The target is a histidine kinase from Flavobacteriaceae, possibly a single domain of it: MSKHDFESAITKLISLKNSFDVFLKNNASQDSFEKIESDTEFGKAVAEIFNENKDNPNAKNLDFQYKKLIQIANDIQHLKTVNDNTLPDWLEDELEAVFKKIKDLLAILEKELN

The starting binder is an antibody Fv with heavy and light chains: VH: EVQLVESGGGLVQPGGSLRLSCAASGYTSTDLDINWVRQAPGKGLEWVGWIDSLTGEATYAADFKRRFTFSLDTSKSTAYLQMNSLRAEDTAVYYCAKMFFLRFTKIGFLGVWGQGTLVTVSS VL: DIQLTQSPSSLSASVGDRVTITCSASQDVRSGLNWYQQKPGKAPKVLIYFANMLQSGVPSRFSGSGSGTDFTLTISSLQPEDFATYYCQQGYGDPFTFGQGTKVEIK

Predicted complex (target, then binder):
């Protein structure tokens, strides 16, 4: 994995996080979560890292944390169908923790695989 | 909004069988995660179980597992509760309720309730 | 099974009183604890879901708190229409379970 690939992955993560922040705060029109899950550029980057490094524990954890992120986003989208825009604090905290874990794992993997 | 209407309650002899229906109407998603809850006269609420509309899998409280069967007809937006080998203690109002369930967090609540249908098991 | 114990089983209070009902779970249910109101001859309706989330259309005098095993429903200023039985319910463990109920009578 080249150093350039991890810089691209981090850029895609930041873009994904910004999209989540807009979705959570602006009472945006309901969009299908399926589009976010199946079409994220960051998700493609995670899949590439994992498929090339299937025996690496940190690559496995990156894949797991990304899937967890998508599951949390799906729960949030479902909850919005019965609530205006108020989220439980514990769910917001979990989302933030998963983003931080993903960022940390990318930093670890960049050092390990270069 | 989503509405639920139970039907099929009535008087039945001990050992008999009865099938309850829960018809859903109103604008909603295709999600029909229906729970059954019963309430004996003068008593509290007792969860019977639920059917997952996505997987078709049913979950039953232990006391009902052998005698009660859930099914779902998504083309009619209707859930069914088949009750067999009925006993006097099964006399209750039976409610259906639509669950809102967070699949990852694995917590849910019963957000929409029908008005209930009375089942009386008596000689 | 996760047992839910409500306290008190019944109470009488005056209009304007602050009413507190507790629910204790035998096991950790995280935030999966819900509160329902049932009036005589009517179906239950959800007031509070996921410990502290107020259902749409429910008056703001109702609030919920707690996590894990100990939960509280509070009615800040009891109104005549709040005469009802209140149930807690956990939607986390298999099977889902209800508390035994708390009957609130208005004097």
């Amino acid at each position: 994995m080249s150093k350039h690939d991890f810089e691209s992955a981090i850029t895609k993560l930041i873009s994904l996080k910004n999209s989540f922040d807009v979705f959570l705060k602006n009472n945006a029109s309901q969009d299908s979560f399926e589009k976010i899950e199946s079409d994220t550029e960051f998700g493609k980057a995670v899949a590439e890292i994992f498929n090339e490094n299937k025996d690496n524990p940190n690559a496995k954890n990156l894949d797991f944390q990304y899937k967890k992120l998508i599951q949390i986003a799906n729960d949030i989208q479902h909850l919005k169908t019965v609530n205006d825009n108020t989220l439980p604090d514990w769910l917001e905290d979990e989302l933030e923790a998963v983003f931080k874990k993903i960022k940390d794992l990318l930093a670890i993997l960049e050092k390990e695989l270069n | 909004e989503v509405q639920l209407v139970e039907s099929g309650g009535g008087l039945v002899q001990p050992g008999g069988s009865l099938r309850l229906s829960c018809a859903a109407s109103g604008y909603t998603s295709t999600d029909l995660d229906i729970n059954w809850v019963r309430q004996a006269p003068g008593k509290g609420l007792e969860w019977v179980g639920w059917i997952d509309s996505l997987t078709g899998e049913a979950t039953y409280a232990a006391d009902f597992k052998r005698r009660f069967t859930f099914s779902l007809d998504t083309s009619k937006s209707t859930a069914y509760l088949q009750m067999n080998s009925l006993r006097a203690e099964d006399t209750a109002v039976y409610y259906c309720a639509k669950m809102f369930f967070l699949r990852f967090t694995k917590i849910g609540f019963l957000g929409v309730w029908g008005q209930g249908t009375l089942v009386t098991v008596s000689s | 099974d996760i047992q839910l114990t409500q306290s008190p089983s019944s109470l009488s209070a005056s209009v304007g009183d602050r009413v507190t009902i507790t629910c204790s779970a035998s096991q950790d249910v995280r935030s999966g604890l819900n509160w329902y109101q049932q009036k005589p001859g009517k179906a239950p309706k959800v007031l509070i879901y996921f410990a502290n989330m107020l259902q749409s259309g429910v008056p703001s005098r109702f609030s919920g708190s707690g996590s894990g095993t100990d939960f509280t429903l509070t009615i800040s200023s009891l109104q005549p229409e709040d005469f009802a039985t209140y149930y807690c319910q956990q939607g986390y463990g298999d099977p889902f379970t209800f508390g035994q109920g708390t009957k609130v009578e208005i004097k």

Numbering runs sequentially along each chain, without an antibody numbering scheme. Residues marked heavy or light belong to the binder, and all others to the target. The structures, like the effects of each sequence change, are computed rather than measured.

The site is mostly helical. Heavy CDR-H3 lies along the target helix from Lys68 to Val82, hydrogen bonds to Asp75 and reaches Trp90. The light chain meets Trp90 and the loop from Asn83 to Pro88. Each step modifies the template, meaning the best design so far, and is compared with it.

## Step 1: heavy 105

Q: How does heavy T105L alter the way the binder recognises the target?

A: Predicted recognition worsens, so the template stays. Heavy Thr105, in CDR-H3, rests on Trp90 and hydrogen bonds to Asp75 through both backbone and side chain. Leucine keeps the packing and the backbone bond but has no hydroxyl to offer the carboxylate, which probably explains the decline. Light Ser31 also loses its hydrogen bond to Trp90.

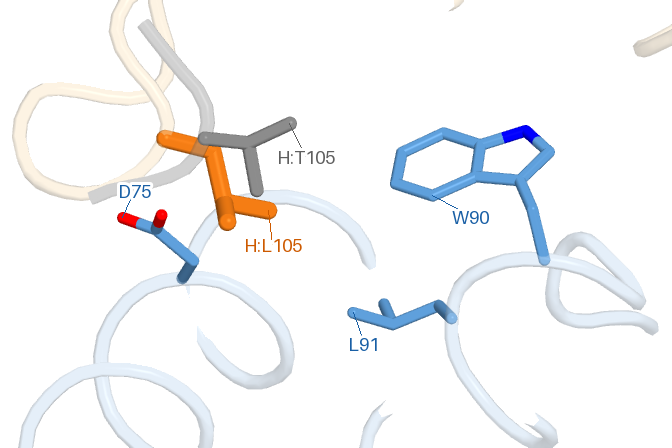
Heavy T105L, with the old side chain gray, the new one orange, and target Asp75, Trp90 and Leu91 blue. Each close-up shows one of several predicted models, with close polar atoms joined by dashes; the text follows the consensus of the predictions, so the two can differ.

## Step 2: heavy 31 and 103

Q: If the binder carried heavy D31Y and heavy R103K, would its binding get stronger?

A: No, it is predicted to weaken, and neither is kept. Heavy Asp31, in CDR-H1, grazes His78, whereas tyrosine finds no lasting contact. In CDR-H3, heavy Lys103 retains arginine's backbone hydrogen bond to Asp75. These small differences do not show which replacement is responsible.

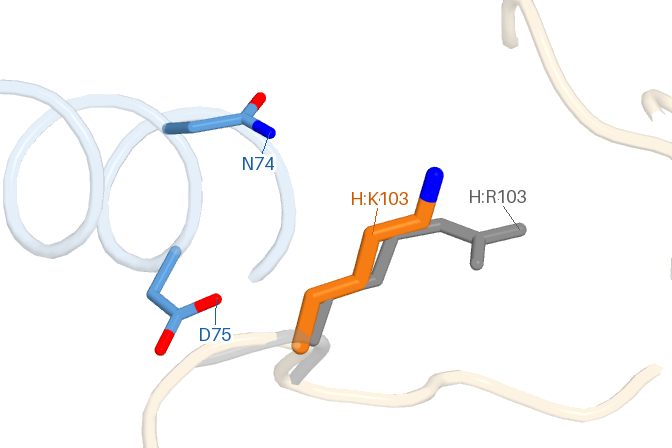
Heavy R103K near target Asn74 and Asp75.

## Step 3: heavy 102

Q: What does heavy L102Y do to the strength of the complex?

A: It weakens it greatly in the prediction and is dropped. Heavy Leu102, in CDR-H3, sits against Asp75 and Leu79. With tyrosine, the binder cannot be placed reliably on the target. A long, rigid ring may not fit so close to the helix.

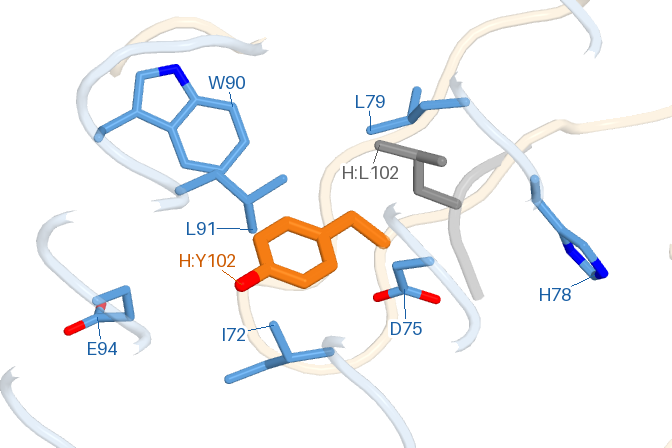
Heavy L102Y among target residues including Asp75, His78, Leu79 and Trp90.

## Step 4: heavy 102 and 104

Q: Do heavy L102R and heavy F104Y together do anything to binding at all?

A: Yes, predicted binding falls sharply, and the template stands. Heavy Arg102 loses leucine's contacts, and the binder shifts. Heavy Phe104, in CDR-H3, covers Lys68, Gln71 and Ile72. Tyrosine still does so and adds Phe64, but its backbone bonds to Lys68 instead of Asp75.

Heavy Arg103 and Thr105 also lose their backbone bonds to Asp75, while heavy Phe101 gains one and heavy Asp31 comes near that like charge. The loop seems to slip out of register, though either replacement could be the cause.

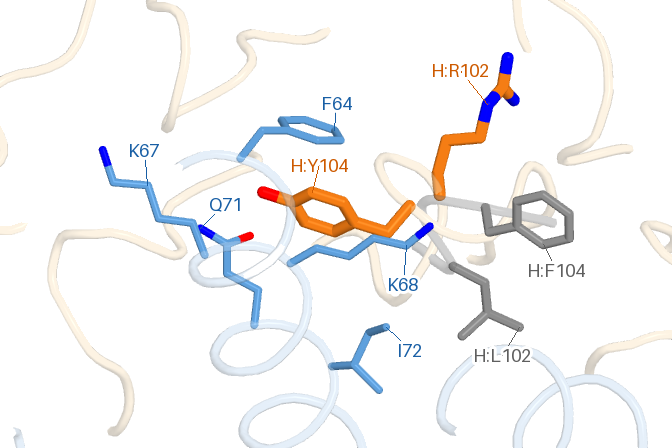
Heavy F104Y and L102R, with the old binder laid onto the new pose, near target Phe64, Lys68, Gln71 and Ile72.

## Step 5: heavy 100 and light 55

Q: How do heavy F100L and light Q55F alter recognition of the target?

A: Predicted recognition improves, and both enter the template. Heavy Phe100, in CDR-H3, lies on His78 and Val82, and leucine reaches Leu79 as well. In CDR-L2, light Gln55 has no stable contact, while phenylalanine brushes Val82. Heavy Phe109 now packs on Val82 too, and heavy Asp31 hydrogen bonds to His78. Fuller coverage of this nonpolar patch is a plausible reason, but the credit cannot be divided between the replacements.

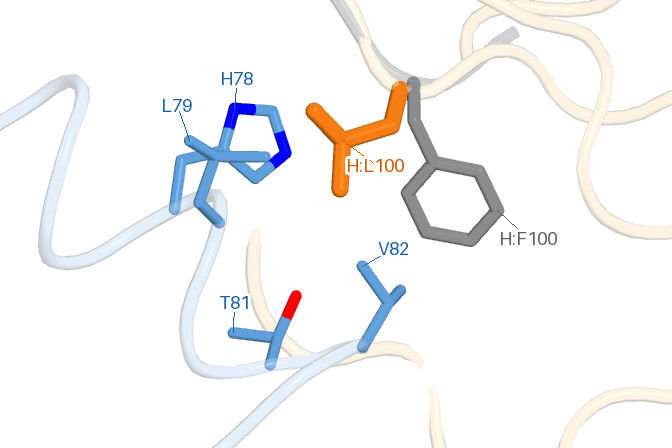
Heavy F100L beside target His78, Leu79, Thr81 and Val82.

## Step 6: heavy 102

Q: If the binder carried heavy L102N, would it bind more strongly?

A: No, it is expected to bind far more weakly, so leucine stays. Leucine's packing on Asp75 and Leu79 gives way to an uncertain pose. Asparagine is similar in size but polar. Taken with tyrosine, this suggests that the position needs both modest size and nonpolar character.

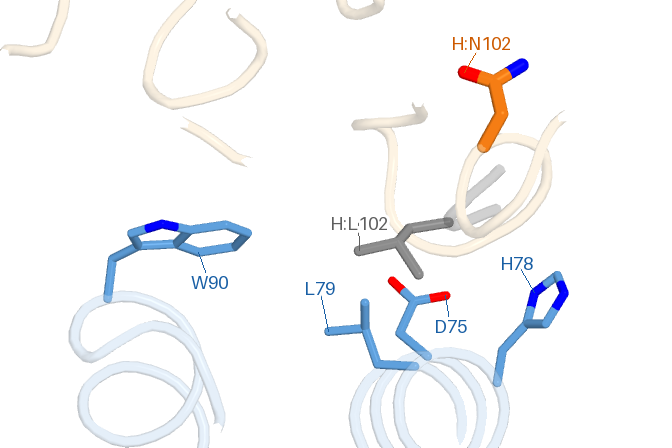
Heavy L102N, laid onto the earlier design's pose, near target Asp75, His78, Leu79 and Trp90.

## Step 7: light 49

Q: What does light Y49I do to the strength of the complex?

A: It lowers the computed strength and is set aside. Light Tyr49, a framework residue, hydrogen bonds to Asn83. Isoleucine cannot make that side-chain bond and only skims Leu79. Light Met53 gains contact with Asn83, apparently too little to compensate.

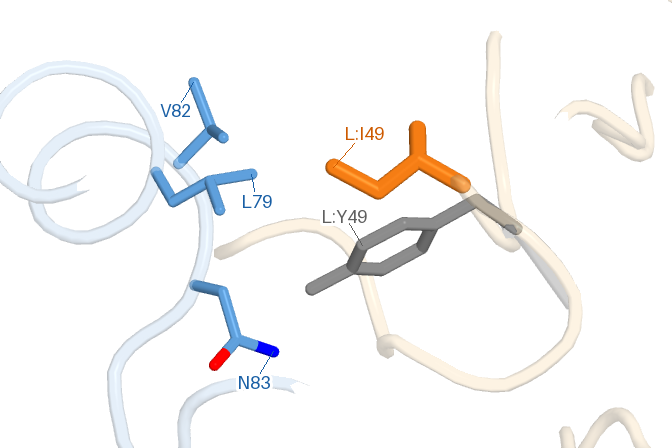
Light Y49I near target Leu79, Val82 and Asn83.

## Step 8: heavy 104

Q: Does heavy F104L do anything to binding at all?

A: Yes, it weakens predicted binding, and phenylalanine remains. Leucine keeps Lys68, Ile72 and the backbone bond to Asp75, but loses Gln71. Heavy Thr105 stops hydrogen bonding to Asp75, and light Ser31 no longer packs on Trp90, although light Phe55 settles onto Val82. The broad ring may help hold the neighbouring loop in place.

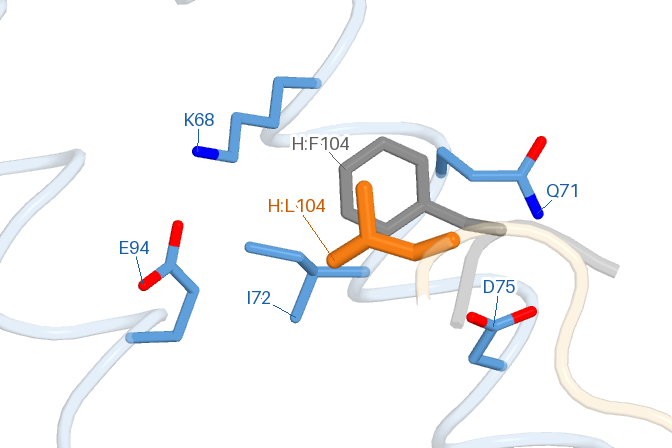
Heavy F104L beside target Lys68, Gln71, Ile72 and Asp75.

## Step 9: heavy 105

Q: How does heavy T105S alter the way the binder recognises the target?

A: Recognition is predicted to improve, and serine joins the template. Like threonine, it hydrogen bonds to Asp75 through backbone and side chain and touches Trp90. The contacts therefore do not explain the gain, though losing the methyl branch might let the hydroxyl sit more comfortably.

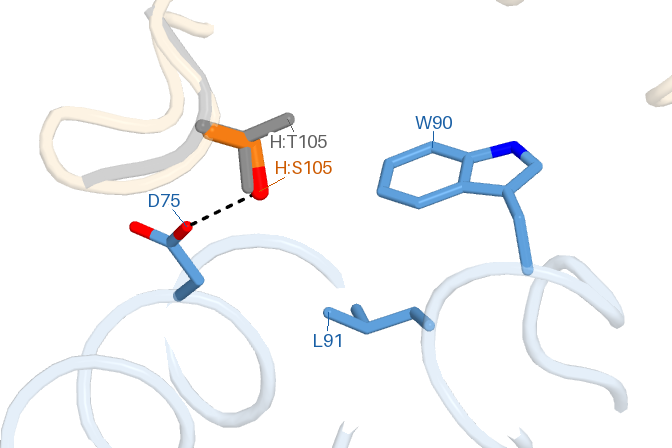
Heavy T105S near target Asp75, Trp90 and Leu91.

## Step 10: light 49

Q: If the binder carried light Y49W, would its binding get stronger?

A: No, modelled binding becomes much weaker, so tyrosine stays. In this template, light Tyr49 makes only glancing contact with Leu79 and Val82. Tryptophan packs on Leu79, but light Phe50 loses its own contact there. The larger ring may crowd its neighbour, although that exchange hardly accounts for so large a fall.

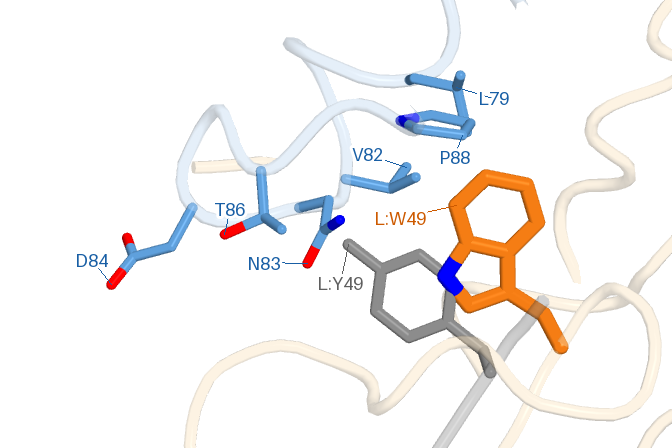
Light Y49W among target residues including Leu79, Val82 and Asn83.

## Step 11: heavy 103 and 104

Q: What do heavy R103K and heavy F104I do to the strength of the complex?

A: They reduce its predicted strength, and neither is carried forward. Both keep their backbone bonds to Asp75. Lysine adds contact with Gln71, and isoleucine covers the same residues as phenylalanine. However, heavy Ser105 loses its hydrogen bonds to Asp75, and heavy Asp31 its bond to His78. The disturbance at heavy 105 echoes F104L, hinting at a role for the ring, but lysine may also contribute.

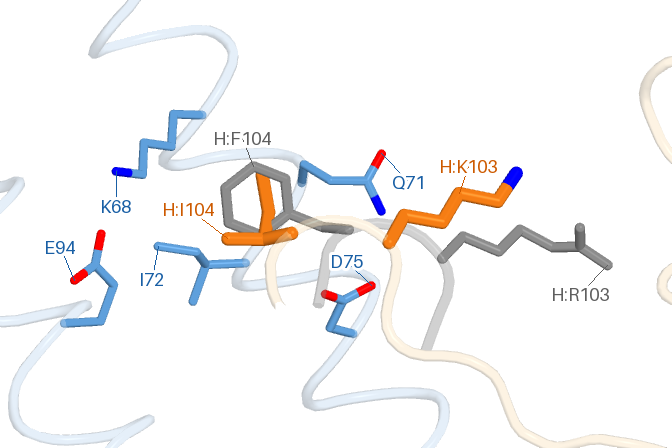
Heavy F104I and R103K near target Lys68, Gln71, Ile72 and Asp75.

## Step 12: heavy 105

Q: Does heavy S105H do anything to binding at all?

A: Yes, it strengthens predicted binding and becomes part of the template. Histidine preserves serine's bonds to Asp75 and its contact with Trp90. It also hydrogen bonds to Glu94 and packs against both acidic residues, so the gain probably comes from a polar ring long enough to bridge them. Meanwhile, light Tyr49 packs on Leu79 as heavy Leu102 and light Phe50 lose contact with it.

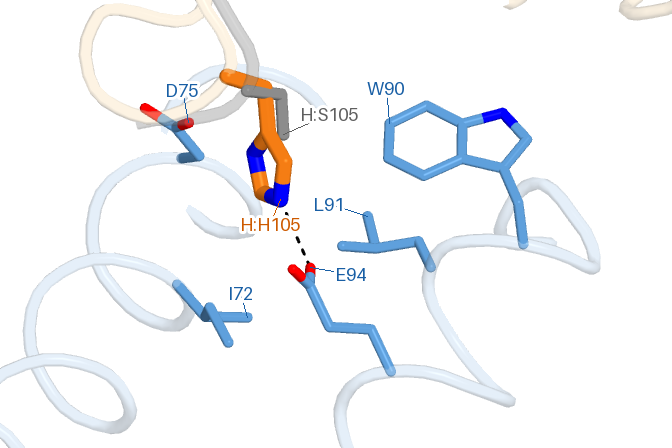
Heavy S105H among target Ile72, Asp75, Trp90, Leu91 and Glu94.

## Step 13: heavy 102 and 104

Q: How do heavy L102E and heavy F104P alter recognition of the target?

A: Predicted recognition worsens greatly, and the template is retained. Heavy Leu102 now lies on Asp75 and His78, and heavy Phe104 still spans Lys68, Gln71 and Ile72, but the variant has no dependable pose. Glutamate would bring negative charge beside Asp75, while proline lacks both the aromatic ring and a backbone NH to donate. Either could be damaging.

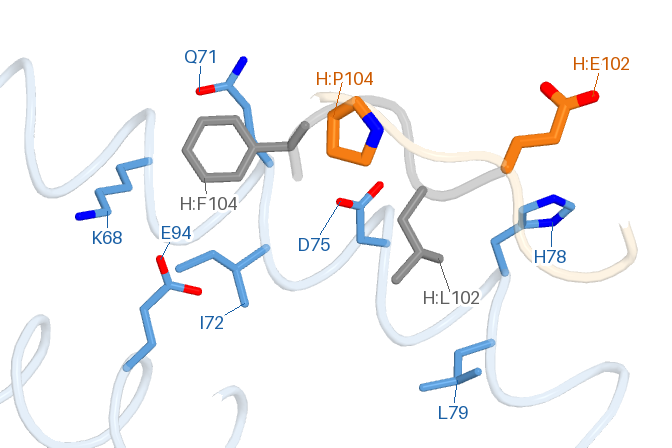
Heavy F104P and L102E, laid onto the earlier design's pose, near target Lys68, Gln71, Ile72, Asp75 and His78.

## Step 14: heavy 103

Q: If the binder carried heavy R103A, would it bind more strongly?

A: No, it is predicted to bind more weakly, so arginine stays. The backbone bond to Asp75 survives, but heavy Asp31 loses its bond to His78. Arginine's side chain makes no steady contact with the target, so its benefit may be indirect, perhaps through supporting the loops or complementing nearby negative charge.

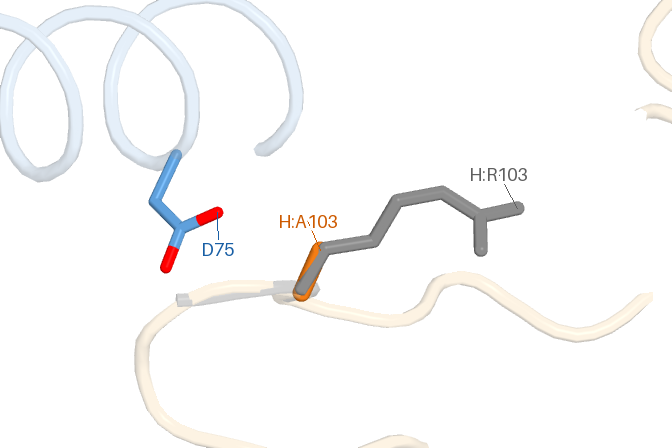
Heavy R103A beside target Asp75.

## Step 15: heavy 103 and light 31

Q: What do heavy R103Y and light S31R do to the strength of the complex?

A: They weaken it severely in the prediction, and both are discarded. In the template, heavy Arg103 bonds to Asp75 through its backbone, and light Ser31, in CDR-L1, rests on Trp90. The variant cannot be positioned with confidence. Arginine may be too bulky beside Trp90, or tyrosine may upset CDR-H3, and this step cannot separate the two.

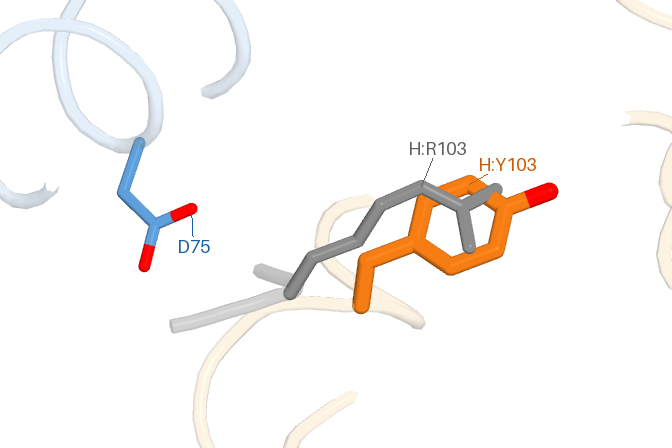
Heavy R103Y, laid onto the earlier design's pose, beside target Asp75.

## The resulting design

The best design comes from step 12 and differs from the start by heavy F100L, heavy T105H and light Q55F. It is predicted to bind far better than the starting binder, with a confidently modelled interface.

Its sequence is: VH: EVQLVESGGGLVQPGGSLRLSCAASGYTSTDLDINWVRQAPGKGLEWVGWIDSLTGEATYAADFKRRFTFSLDTSKSTAYLQMNSLRAEDTAVYYCAKMLFLRFHKIGFLGVWGQGTLVTVSS VL: DIQLTQSPSSLSASVGDRVTITCSASQDVRSGLNWYQQKPGKAPKVLIYFANMLFSGVPSRFSGSGSGTDFTLTISSLQPEDFATYYCQQGYGDPFTFGQGTKVEIK

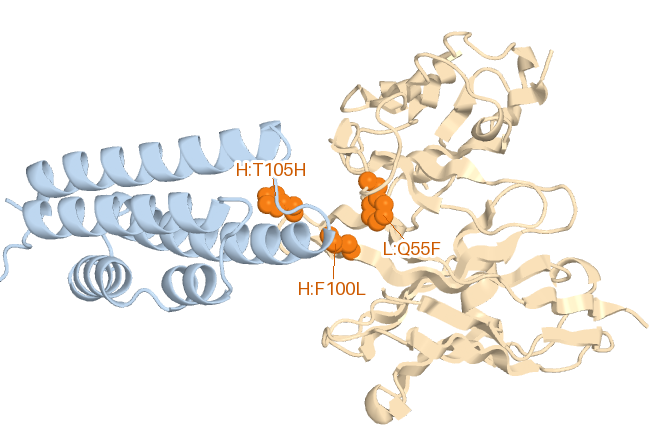
The whole final complex, with the target pale blue, the binder pale orange and the side chains that differ from the start as orange spheres.

## What the target wants

The predictions favor a CDR-H3 whose backbone at heavy 103 to 105 hydrogen bonds to Asp75. Heavy 105 is best served by a polar side chain that bonds to Asp75 too, especially histidine, which also reaches Glu94. Heavy 102 favors compact, nonpolar leucine, heavy 103 arginine, and heavy 104 a phenylalanine across Lys68, Gln71 and Ile72.

Around Leu79 and Val82, the predictions favor nonpolar coverage, with heavy Leu100 and light Phe55 helping as a pair, and light Tyr49 placed to bond with Asn83. Heavy Asp31 at His78, heavy Phe109 at Val82, heavy Ile107 and light Ser31 at Trp90, and light Met53 along Thr86 to Pro88 complete the interface.

They disfavor bulky or polar residues at heavy 102, alanine at heavy 103, loss of the ring at heavy 104, leucine at heavy 105, and isoleucine or tryptophan at light 49. Above all, they count against changes that pull CDR-H3 off Asp75.